# Fitting a minibinder to a Ly6/PLAUR domain-containing protein 6-like target

An exposed tryptophan, two nearby prolines and an isoleucine offer a binder surfaces to bury, but at this site they lie among charged side chains and backbone groups that need water or polar partners. The chemical problem is to cover the former without stranding the latter. The target was the Ly6/PLAUR domain-containing protein 6-like from Haliotis, possibly just one domain of it, and the binder was a 75-residue helical miniprotein.

Target sequence: MYACLNEEWMAAVLMCVLVYSTQVFSKDLVVQADAQMTEDMITCWTCPNMTSNGECNGWAPDIKCPAAQTVCRTVHRFESATGSSVLVNKECVAPSQCSRSHVGCRATDSQSLKECVSCCRTSYCNKEVAVDNKTAMQLSLSVLNIATPPSSLAPSCLLLLMILHYCVT

Starting binder: GEEEGLTEEERRHRRRSRARVFRRKTREFAEANGGLSEEEAIAQLAEELKRTSPQLYEIFLAYIEAYLQEKAAEQ

The two are predicted to dock like this:
């Protein structure tokens, strides 16, 4: 038995549309606010040259960056054959020292070592290290100006859309 | 050098952050070694780091200093 096109179902459909629209708008506002906060001031995890990300993160203080240093830079050097870390460094840097042109992985002078750089502009963003160009880009989205993907539908909205589909068919 | 040009608020934040790491590392070491007192944990962790990782030993000493500076500023 279909209860289609009555006031109760139309109100439910409208509420689902309104909830979805507010969730999409809220996610956009959060992304914009997050970007503005990174331009004002950020806090980075910092460590000197250490031998692994586990060691770095275990000893890393969070440092409120000086005003000219608005980017968290992470450098990860590792053995190409095994992926074993040799050096991890994390610090506050100026944007000119960690930009789109710096993000990525490169062979070092030693043919056995590869070095990956990632740059990010939100507080506490630099806990992970890059291991290839894909991860370097994923960790650096705020510097690459790549928008975050839109949020998925809420489960309740998906259920209501399925009910609507049932009513129409 | 590194602290040149920092405001007092920025310097205090750095000291507090380093002090937090010091307290956490000391507590973890005490718990892993039979529930040592704080003084025992500091001394034994320092000796272990001096033997196993001279770099981390120097970092630990700097973090002790940051902790003591933070405590003195609270007086």
């Amino acid at each position: 038995m279909y209860a289609c096109l009555n006031e109760e179902w139309m109100a439910a459909v409208l509420m689902c549309v309104l909830v979805y629209s507010t969730q999409v708008f809220s996610k956009d506002l959060v992304v914009q606010a997050d970007a503005q906060m990174t331009e004002d001031m950020i806090t980075c995890w910092t460590c000197p040259n250490m031998t692994s990300n586990g060691e770095c993160n275990g000893w890393a203080p969070d440092i409120k960056c000086p005003a000219a240093q608005t980017v968290c830079r992470t450098v990860h050097r590792f053995e190409s054959a095994t992926g074993s870390s040799v050096l991890v460094n994390k610090e506050c840097v100026a944007p000119s020292q960690c930009s789109r042109s710096h993000v990525g992985c490169r062979a070092t002078d030693s043919q056995s070592l590869k070095e990956c750089v990632s740059c990010c502009r939100t507080s506490y963003c630099n806990k992970e290290v890059a291991v290839d160009n894909k991860t370097a880009m994923q960790l650096s989205l705020s510097v690459l100006n790549i928008a975050t993907p839109p949020s998925s539908l809420a489960p309740s909205c998906l259920l209501l859309l399925m009910i609507l589909h049932y009513c129409v068919t | 050098g590194e602290e040149e040009g920092l405001t007092e608020e920025e310097r205090r934040h750095r000291r507090r952050s380093r002090a937090r790491v010091f307290r956490r590392k000391t507590r973890e070491f005490a718990e892993a070694n039979g529930g040592l007192s704080e003084e025992e944990a500091i001394a034994q962790l320092a000796e272990e780091l001096k033997r196993t990782s001279p770099q981390l030993y120097e970092i630990f000493l700097a973090y002790i200093e940051a902790y003591l500076q933070e405590k003195a500023a609270e007086q």

All structures and binding outcomes here are computed predictions, with no affinity measurements behind them.

At the start, binder helix 1 ran along the target from G58 to K64, while helices 2 and 3 helped surround target W59. Helix 3 also reached the target loop containing P48 and N49. Each variant was built from the incumbent, the best design so far, and compared with it.

## 1. R14I + K25Y

With R14I + K25Y, predicted affinity decreased sharply. In binder helix 1, R14 had rested against target I63, and K25 against target G58 and W59. Arginine and lysine offer flexible hydrocarbon stems whose charged tips can stay in water, an arrangement that stiffer, uncharged replacements may not reproduce. The variant could not be placed reliably on the target, so the cause remained uncertain.

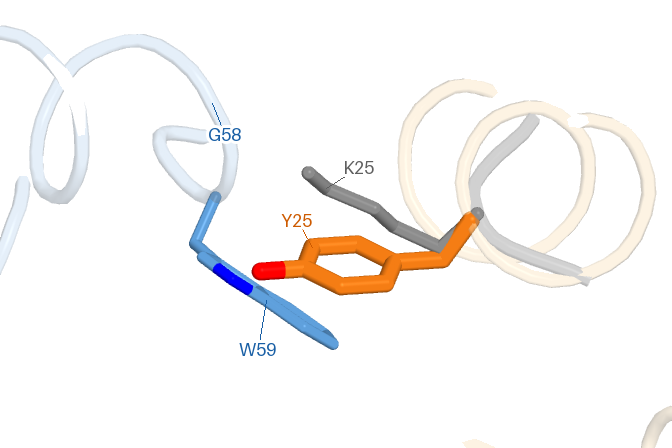
K25Y near target G58 and W59, with the variant overlaid on the earlier pose, the old side chain in gray, the new one in orange and target residues in blue. Each close-up shows one of several predicted models, with close polar atoms joined by dashes; the text follows the consensus of the predictions, so the two can differ.

## 2. R14V + L56K

R14V + L56K gave a much poorer predicted binder, with no dependable binding geometry. Valine shortened the binder side chain that had reached target I63. L56, in binder helix 3, had lain against target E55 and W59. A lysine there might pair with the glutamate, but it could also force a charge into the nonpolar surroundings of the tryptophan.

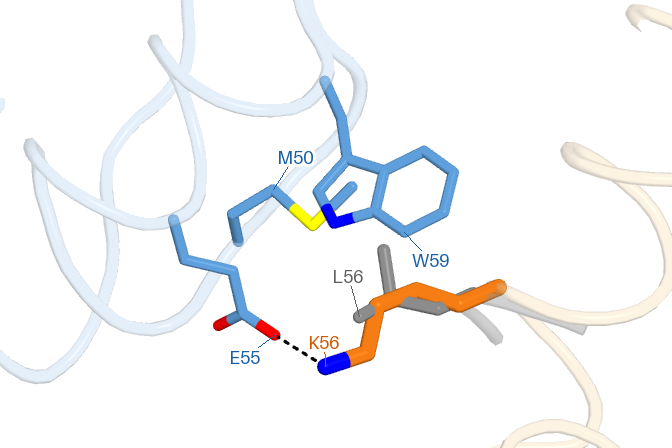
L56K beside target M50, E55 and W59.

## 3. H13E + R24V

Predicted affinity fell steeply with H13E + R24V, and the arrangement of the complex became uncertain. Binder H13 had touched target I63 and K64, while R24 had hydrogen-bonded to the backbone of target G58. Valine's side chain cannot make that bond, and glutamate brought negative charge near both target K64 and D62. The pair did not reveal which change mattered.

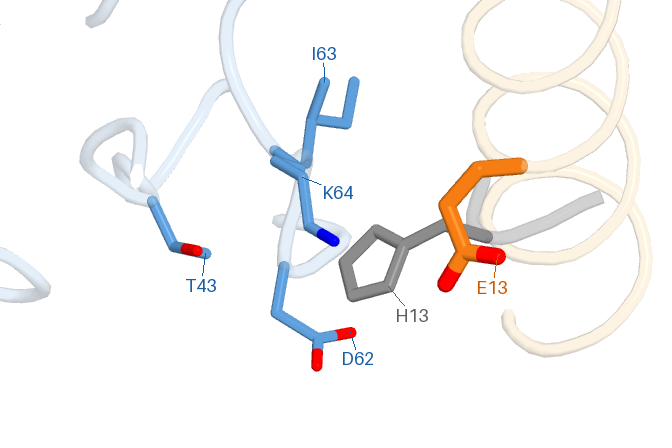
H13E near target D62, I63 and K64.

## 4. R18Y + Y63F

The R18Y + Y63F variant was a better predicted binder. In binder helix 1, R18 had contacted target P61, and tyrosine covered both P61 and I63. Aromatic faces stack well against proline rings, so broader nonpolar contact was a plausible gain.

In binder helix 3, F63 kept the tyrosine's contacts with target W59 and P61 but gave up its hydrogen bond to the W59 backbone. That bond appeared dispensable in this combination, although neither swap could be credited alone. Both were carried forward in the new incumbent.

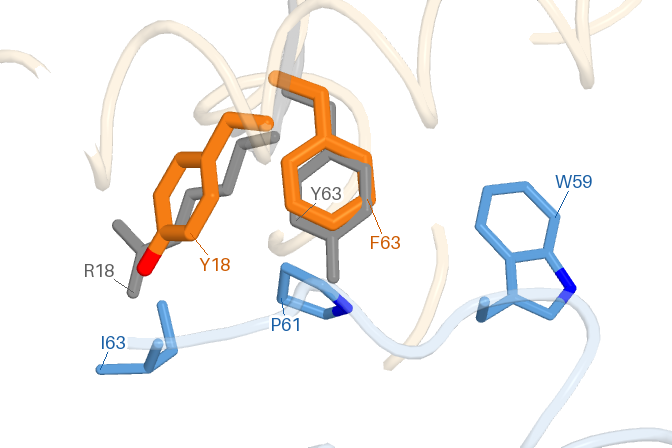
R18Y + Y63F around target W59, P61 and I63.

## 5. H13Y + S17R

H13Y + S17R caused a large decrease in predicted affinity and left no trustworthy pose. In the incumbent, binder H13 lay against target D62 and K64, and S17 hydrogen-bonded to both the side chain and backbone of D62. Serine can make such bonds at very close range. Arginine complements the aspartate's charge but may have been too large for the space, and tyrosine added bulk one turn away.

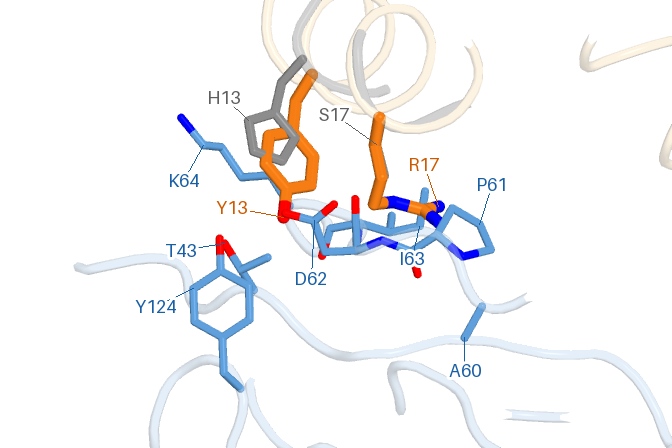
H13Y + S17R around target D62 and K64, with the variant overlaid on the earlier pose.

## 6. L6E + V21F

L6E + V21F made a far poorer predicted binder. L6, in a binder loop, had touched target P66, and V21 in helix 1 had nestled against target W59 and P61. Glutamate is a poor substitute in a greasy contact, and phenylalanine may have overfilled the valine's space. With no reliable model of the complex, both explanations stayed tentative.

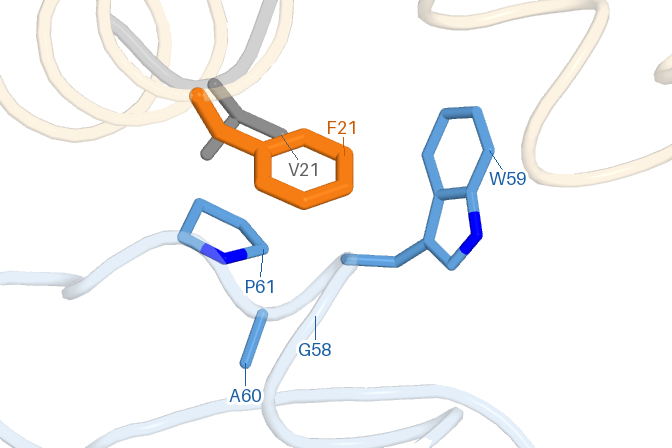
V21F near target W59 and P61, with the variant overlaid on the earlier pose.

## 7. E9L + S17R

Predicted affinity dropped heavily for E9L + S17R. Leucine removed the salt bridge between binder E9 and target K64 and found no lasting partner. Binder R17 formed a salt bridge with target D62, touched W45 and hydrogen-bonded to the A60 backbone, but the binder settled in a different position.

Binder R14 and Y18 also picked up interactions with target D62, while E10 lost target K64 and H13 lost both D62 and K64. The new polar contacts apparently did not repay the disruption. Both variants containing R17 had fared badly, consistent with a need for a small residue there.

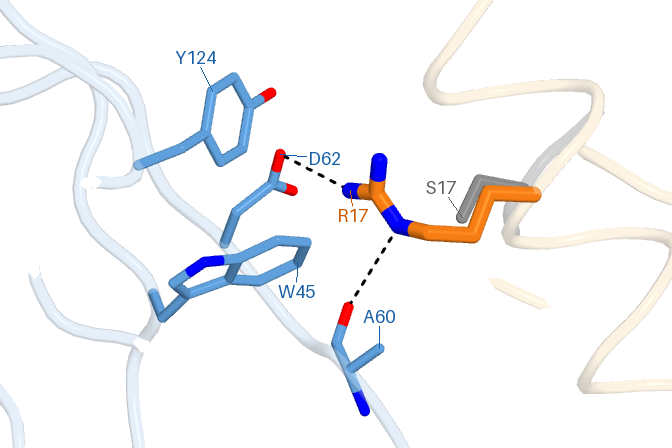
S17R near target W45, A60 and D62, with the old binder overlaid on the new pose.

## 8. R14L + Y18F

R14L + Y18F yielded a much poorer predicted binder. Binder L14 still touched target I63, whereas F18 kept target P61 but no longer reached I63. This modest change in contacts did not readily explain so large a decline. Both swaps removed polar groups, which may have suited partly exposed positions better than pure hydrocarbon did.

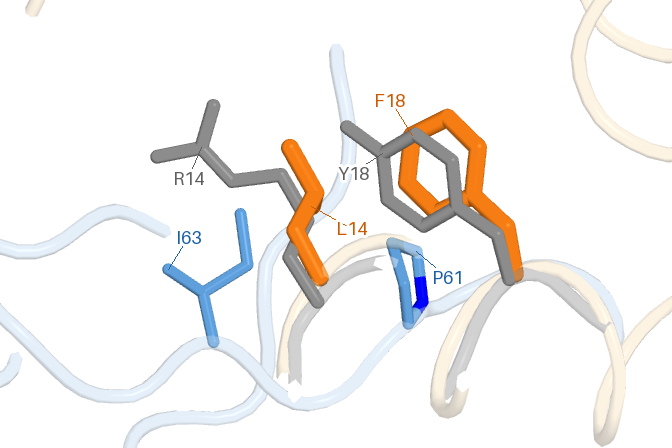
R14L + Y18F beside target P61 and I63.

## 9. Y18E + L49F

For Y18E + L49F, predicted affinity decreased greatly and no convincing docked arrangement emerged. Glutamate replaced the binder ring covering target P61 and I63 with a charge ill suited to either. In binder helix 2, L49 had touched target W59, and the larger phenylalanine may have crowded that contact.

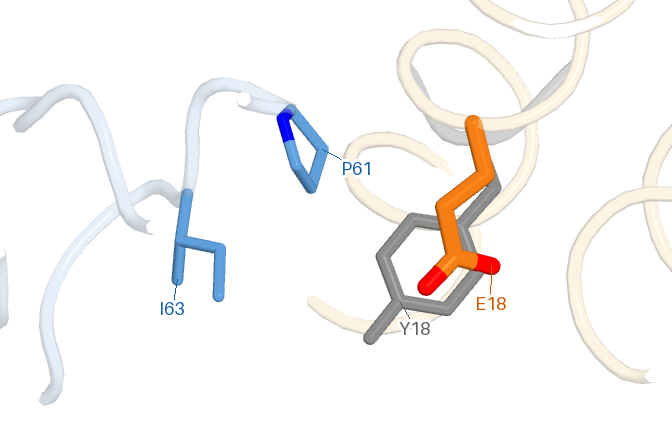
Y18E beside target P61 and I63.

## 10. R24E + Q55E

R24E + Q55E left predicted affinity essentially unchanged, and the incumbent stayed. Binder E24 lost the hydrogen bond to the target G58 backbone and had no persistent contact. In helix 3, binder E55 remained against target P48 but lost the glutamine's bond to the N49 backbone.

Meanwhile, binder H13 gained hydrogen bonds to the side chain and backbone of target D62. Either these compensated, or the lost bonds had contributed little, as is common for bonds exposed to water.

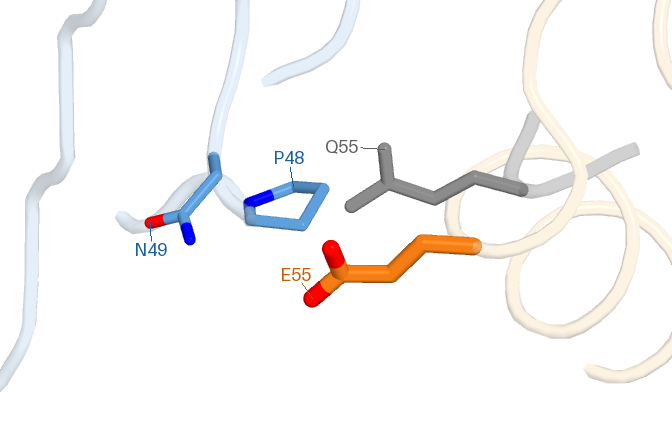
Q55E beside target P48 and N49.

## 11. Q55F + F60I

The Q55F + F60I variant was a far poorer predicted binder. Binder F55 touched target N49 but lost the backbone hydrogen bond and the contact with P48. Binder I60 still met target W59, and F22 began to touch it too, while E10 lost target K64 and H13 lost D62. Since variant 10 had tolerated losing the N49 bond, poorer packing at P48 or W59 seemed the likelier explanation.

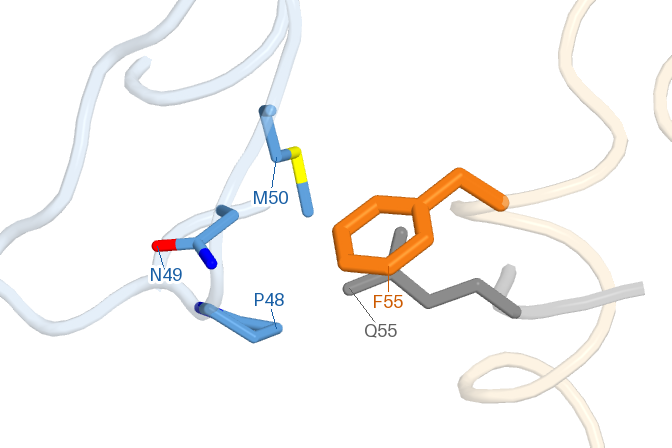
Q55F near target P48, N49 and M50.

## 12. R14F + F60Y

A large decrease in predicted affinity followed R14F + F60Y. Binder F14 retained target I63 and Y60 retained target W59, but E10 and H13 again lost their respective contacts with target K64 and D62. The contacts explained little of the decline. Losing the charge at binder position 14, or burying a hydroxyl at position 60, may have been costly.

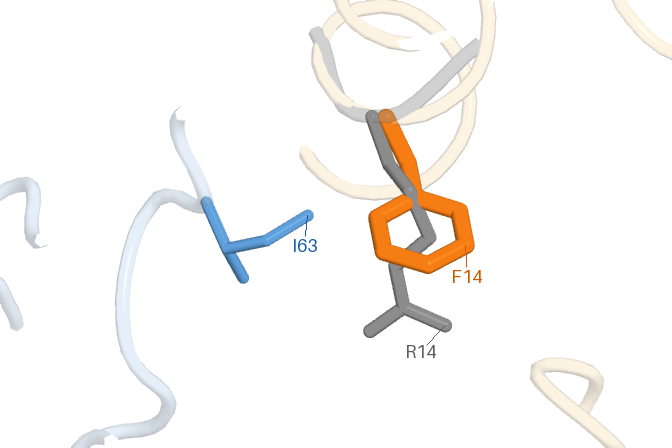
R14F beside target I63.

## 13. R14A + F63L

R14A + F63L produced a much poorer predicted binder. Binder A14 only grazed target I63, and L63 kept target W59 but lost P61. Binder V21 also lost P61, and L56 lost a contact with target M50. The smaller side chains probably left the nonpolar patch underfilled. Every replacement of R14 had accompanied a large decline, though always alongside another swap.

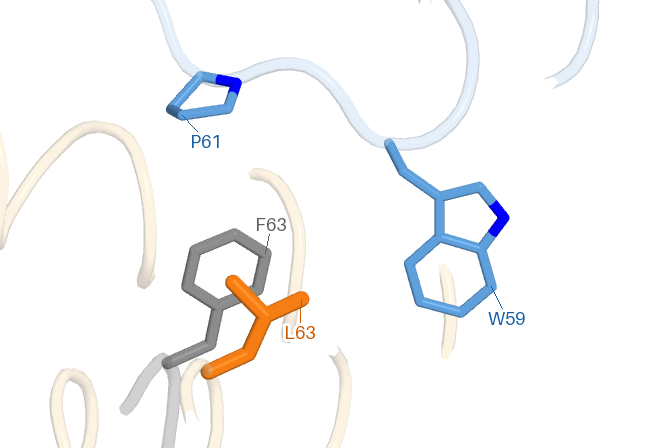
F63L beside target W59 and P61.

## 14. E9N + R24E

Predicted affinity was far lower with E9N + R24E. Binder position 9 lost its salt bridge to target K64, position 24 lost its bond to the G58 backbone, and neither new residue engaged the target consistently. The binder moved, and its E10 also parted from K64. R24E had been tolerated in variant 10, so suspicion fell on E9N or on losing attachments at both ends of this stretch of helix.

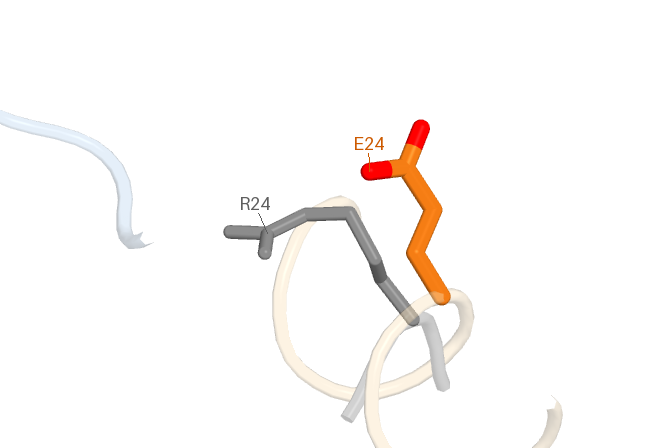
R24E, with the old binder overlaid on the new pose and no target residue close enough to draw.

## 15. S17L + R24W

S17L + R24W gave a far poorer predicted binder whose position on the target could not be established. Leucine could not replace binder S17's hydrogen bonds to target D62, and tryptophan put a bulky ring where R24 had reached the G58 backbone. As with arginine, a larger residue at position 17 may have obstructed the close approach to D62.

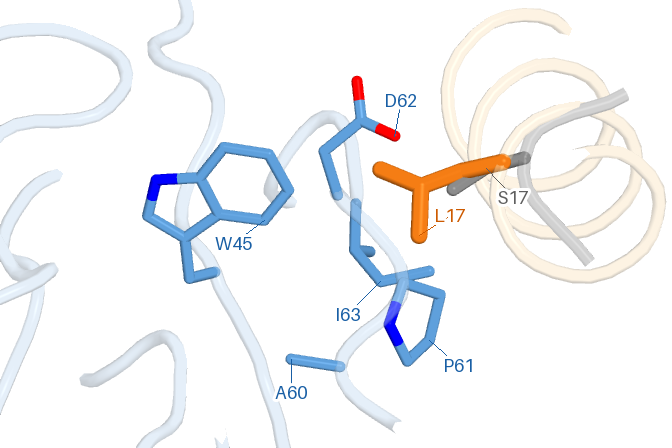
S17L near target P61, D62 and I63, with the variant overlaid on the earlier pose.

## 16. H13E + Q55L

With H13E + Q55L, predicted affinity increased. Binder L55 kept the contact with target P48 and gave up the bond to the N49 backbone. Leucine suits a proline surface and favors a helix, either of which could have helped. Binder E13 only brushed target K64 and no longer touched D62, and E10 lost K64 as well.

The glutamate may have offered longer-range attraction to that lysine, but its contribution was not isolated. Its presence here suggested that the decline in variant 3 depended on R24V or on the earlier background. Both swaps joined the incumbent.

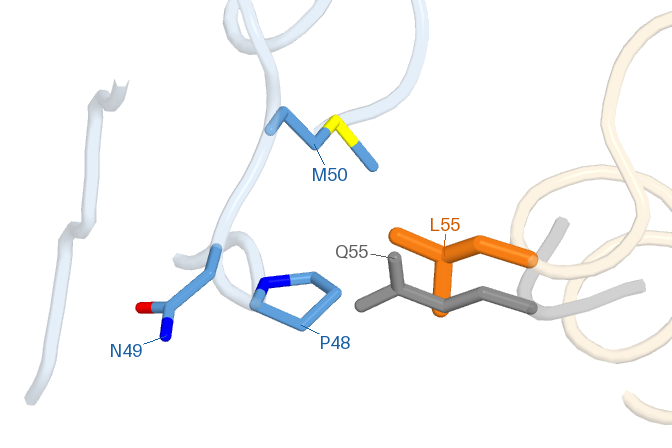
Q55L near target P48, N49 and M50.

## 17. A62K + I64M

A62K + I64M made a better predicted binder, and both swaps were kept. Neither position in binder helix 3 held a sustained contact with the target before or after, and binder L56 lost its contact with target M50. Direct contacts therefore did not explain the gain. Changes in helix packing or surface charge were possible causes.

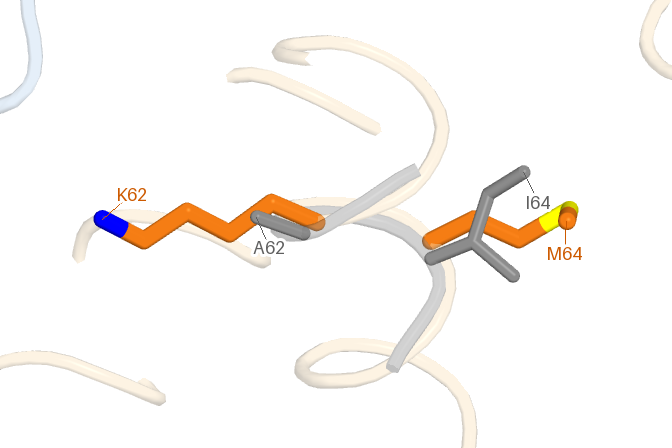
A62K + I64M, with no target residue close enough to draw.

## The final design

The best design was variant 17, carrying H13E + R18Y + Q55L + A62K + Y63F + I64M. It was a much better predicted binder than the start, with a confidently modelled interface.

Final binder: GEEEGLTEEERRERRRSYARVFRRKTREFAEANGGLSEEEAIAQLAEELKRTSPLLYEIFLKFMEAYLQEKAAEQ

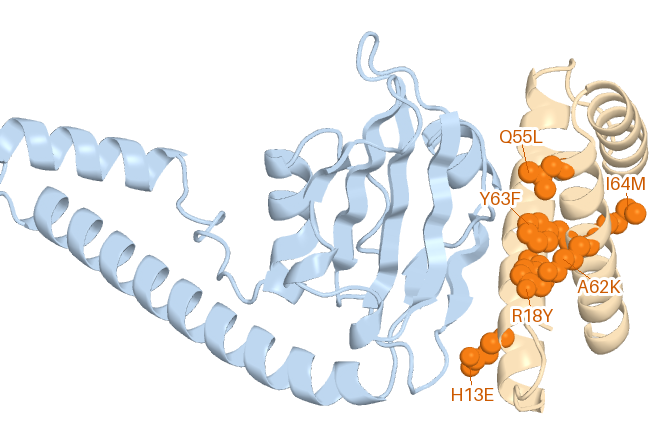
The final complex, with the target in pale blue, the binder in pale orange and side chains that differ from the start as orange spheres.

## What this target wants

The predictions favored closely fitted nonpolar contacts around target W59 and P61. In the final design, binder V21, L49, L56, F60 and K25 surrounded W59, while V21, Y18 and F63 covered P61. Binder L55 and I59 met target P48. The favored pattern was aromatic rings at binder positions 18, 60 and 63, with compact aliphatic side chains at 21, 49, 55 and 56.

Beside this patch, the predictions favored a small hydrogen-bonding serine at binder position 17, facing target D62, with the untested R20 supplying a salt bridge. They also favored keeping binder R14 against target I63. Replacing binder E9 accompanied large losses, although its salt bridge was not among the final contacts. The backbone hydrogen bonds from binder positions 24, 55 and 63 were dispensable in some combinations.

Changes to avoid, on these predictions, were bulk at binder positions 17 and 21, charge at 18 or 56, nonpolar replacements at 14, and smaller side chains at 60 or 63. Because every swap was tested with a partner, these preferences remain inferences from pairs.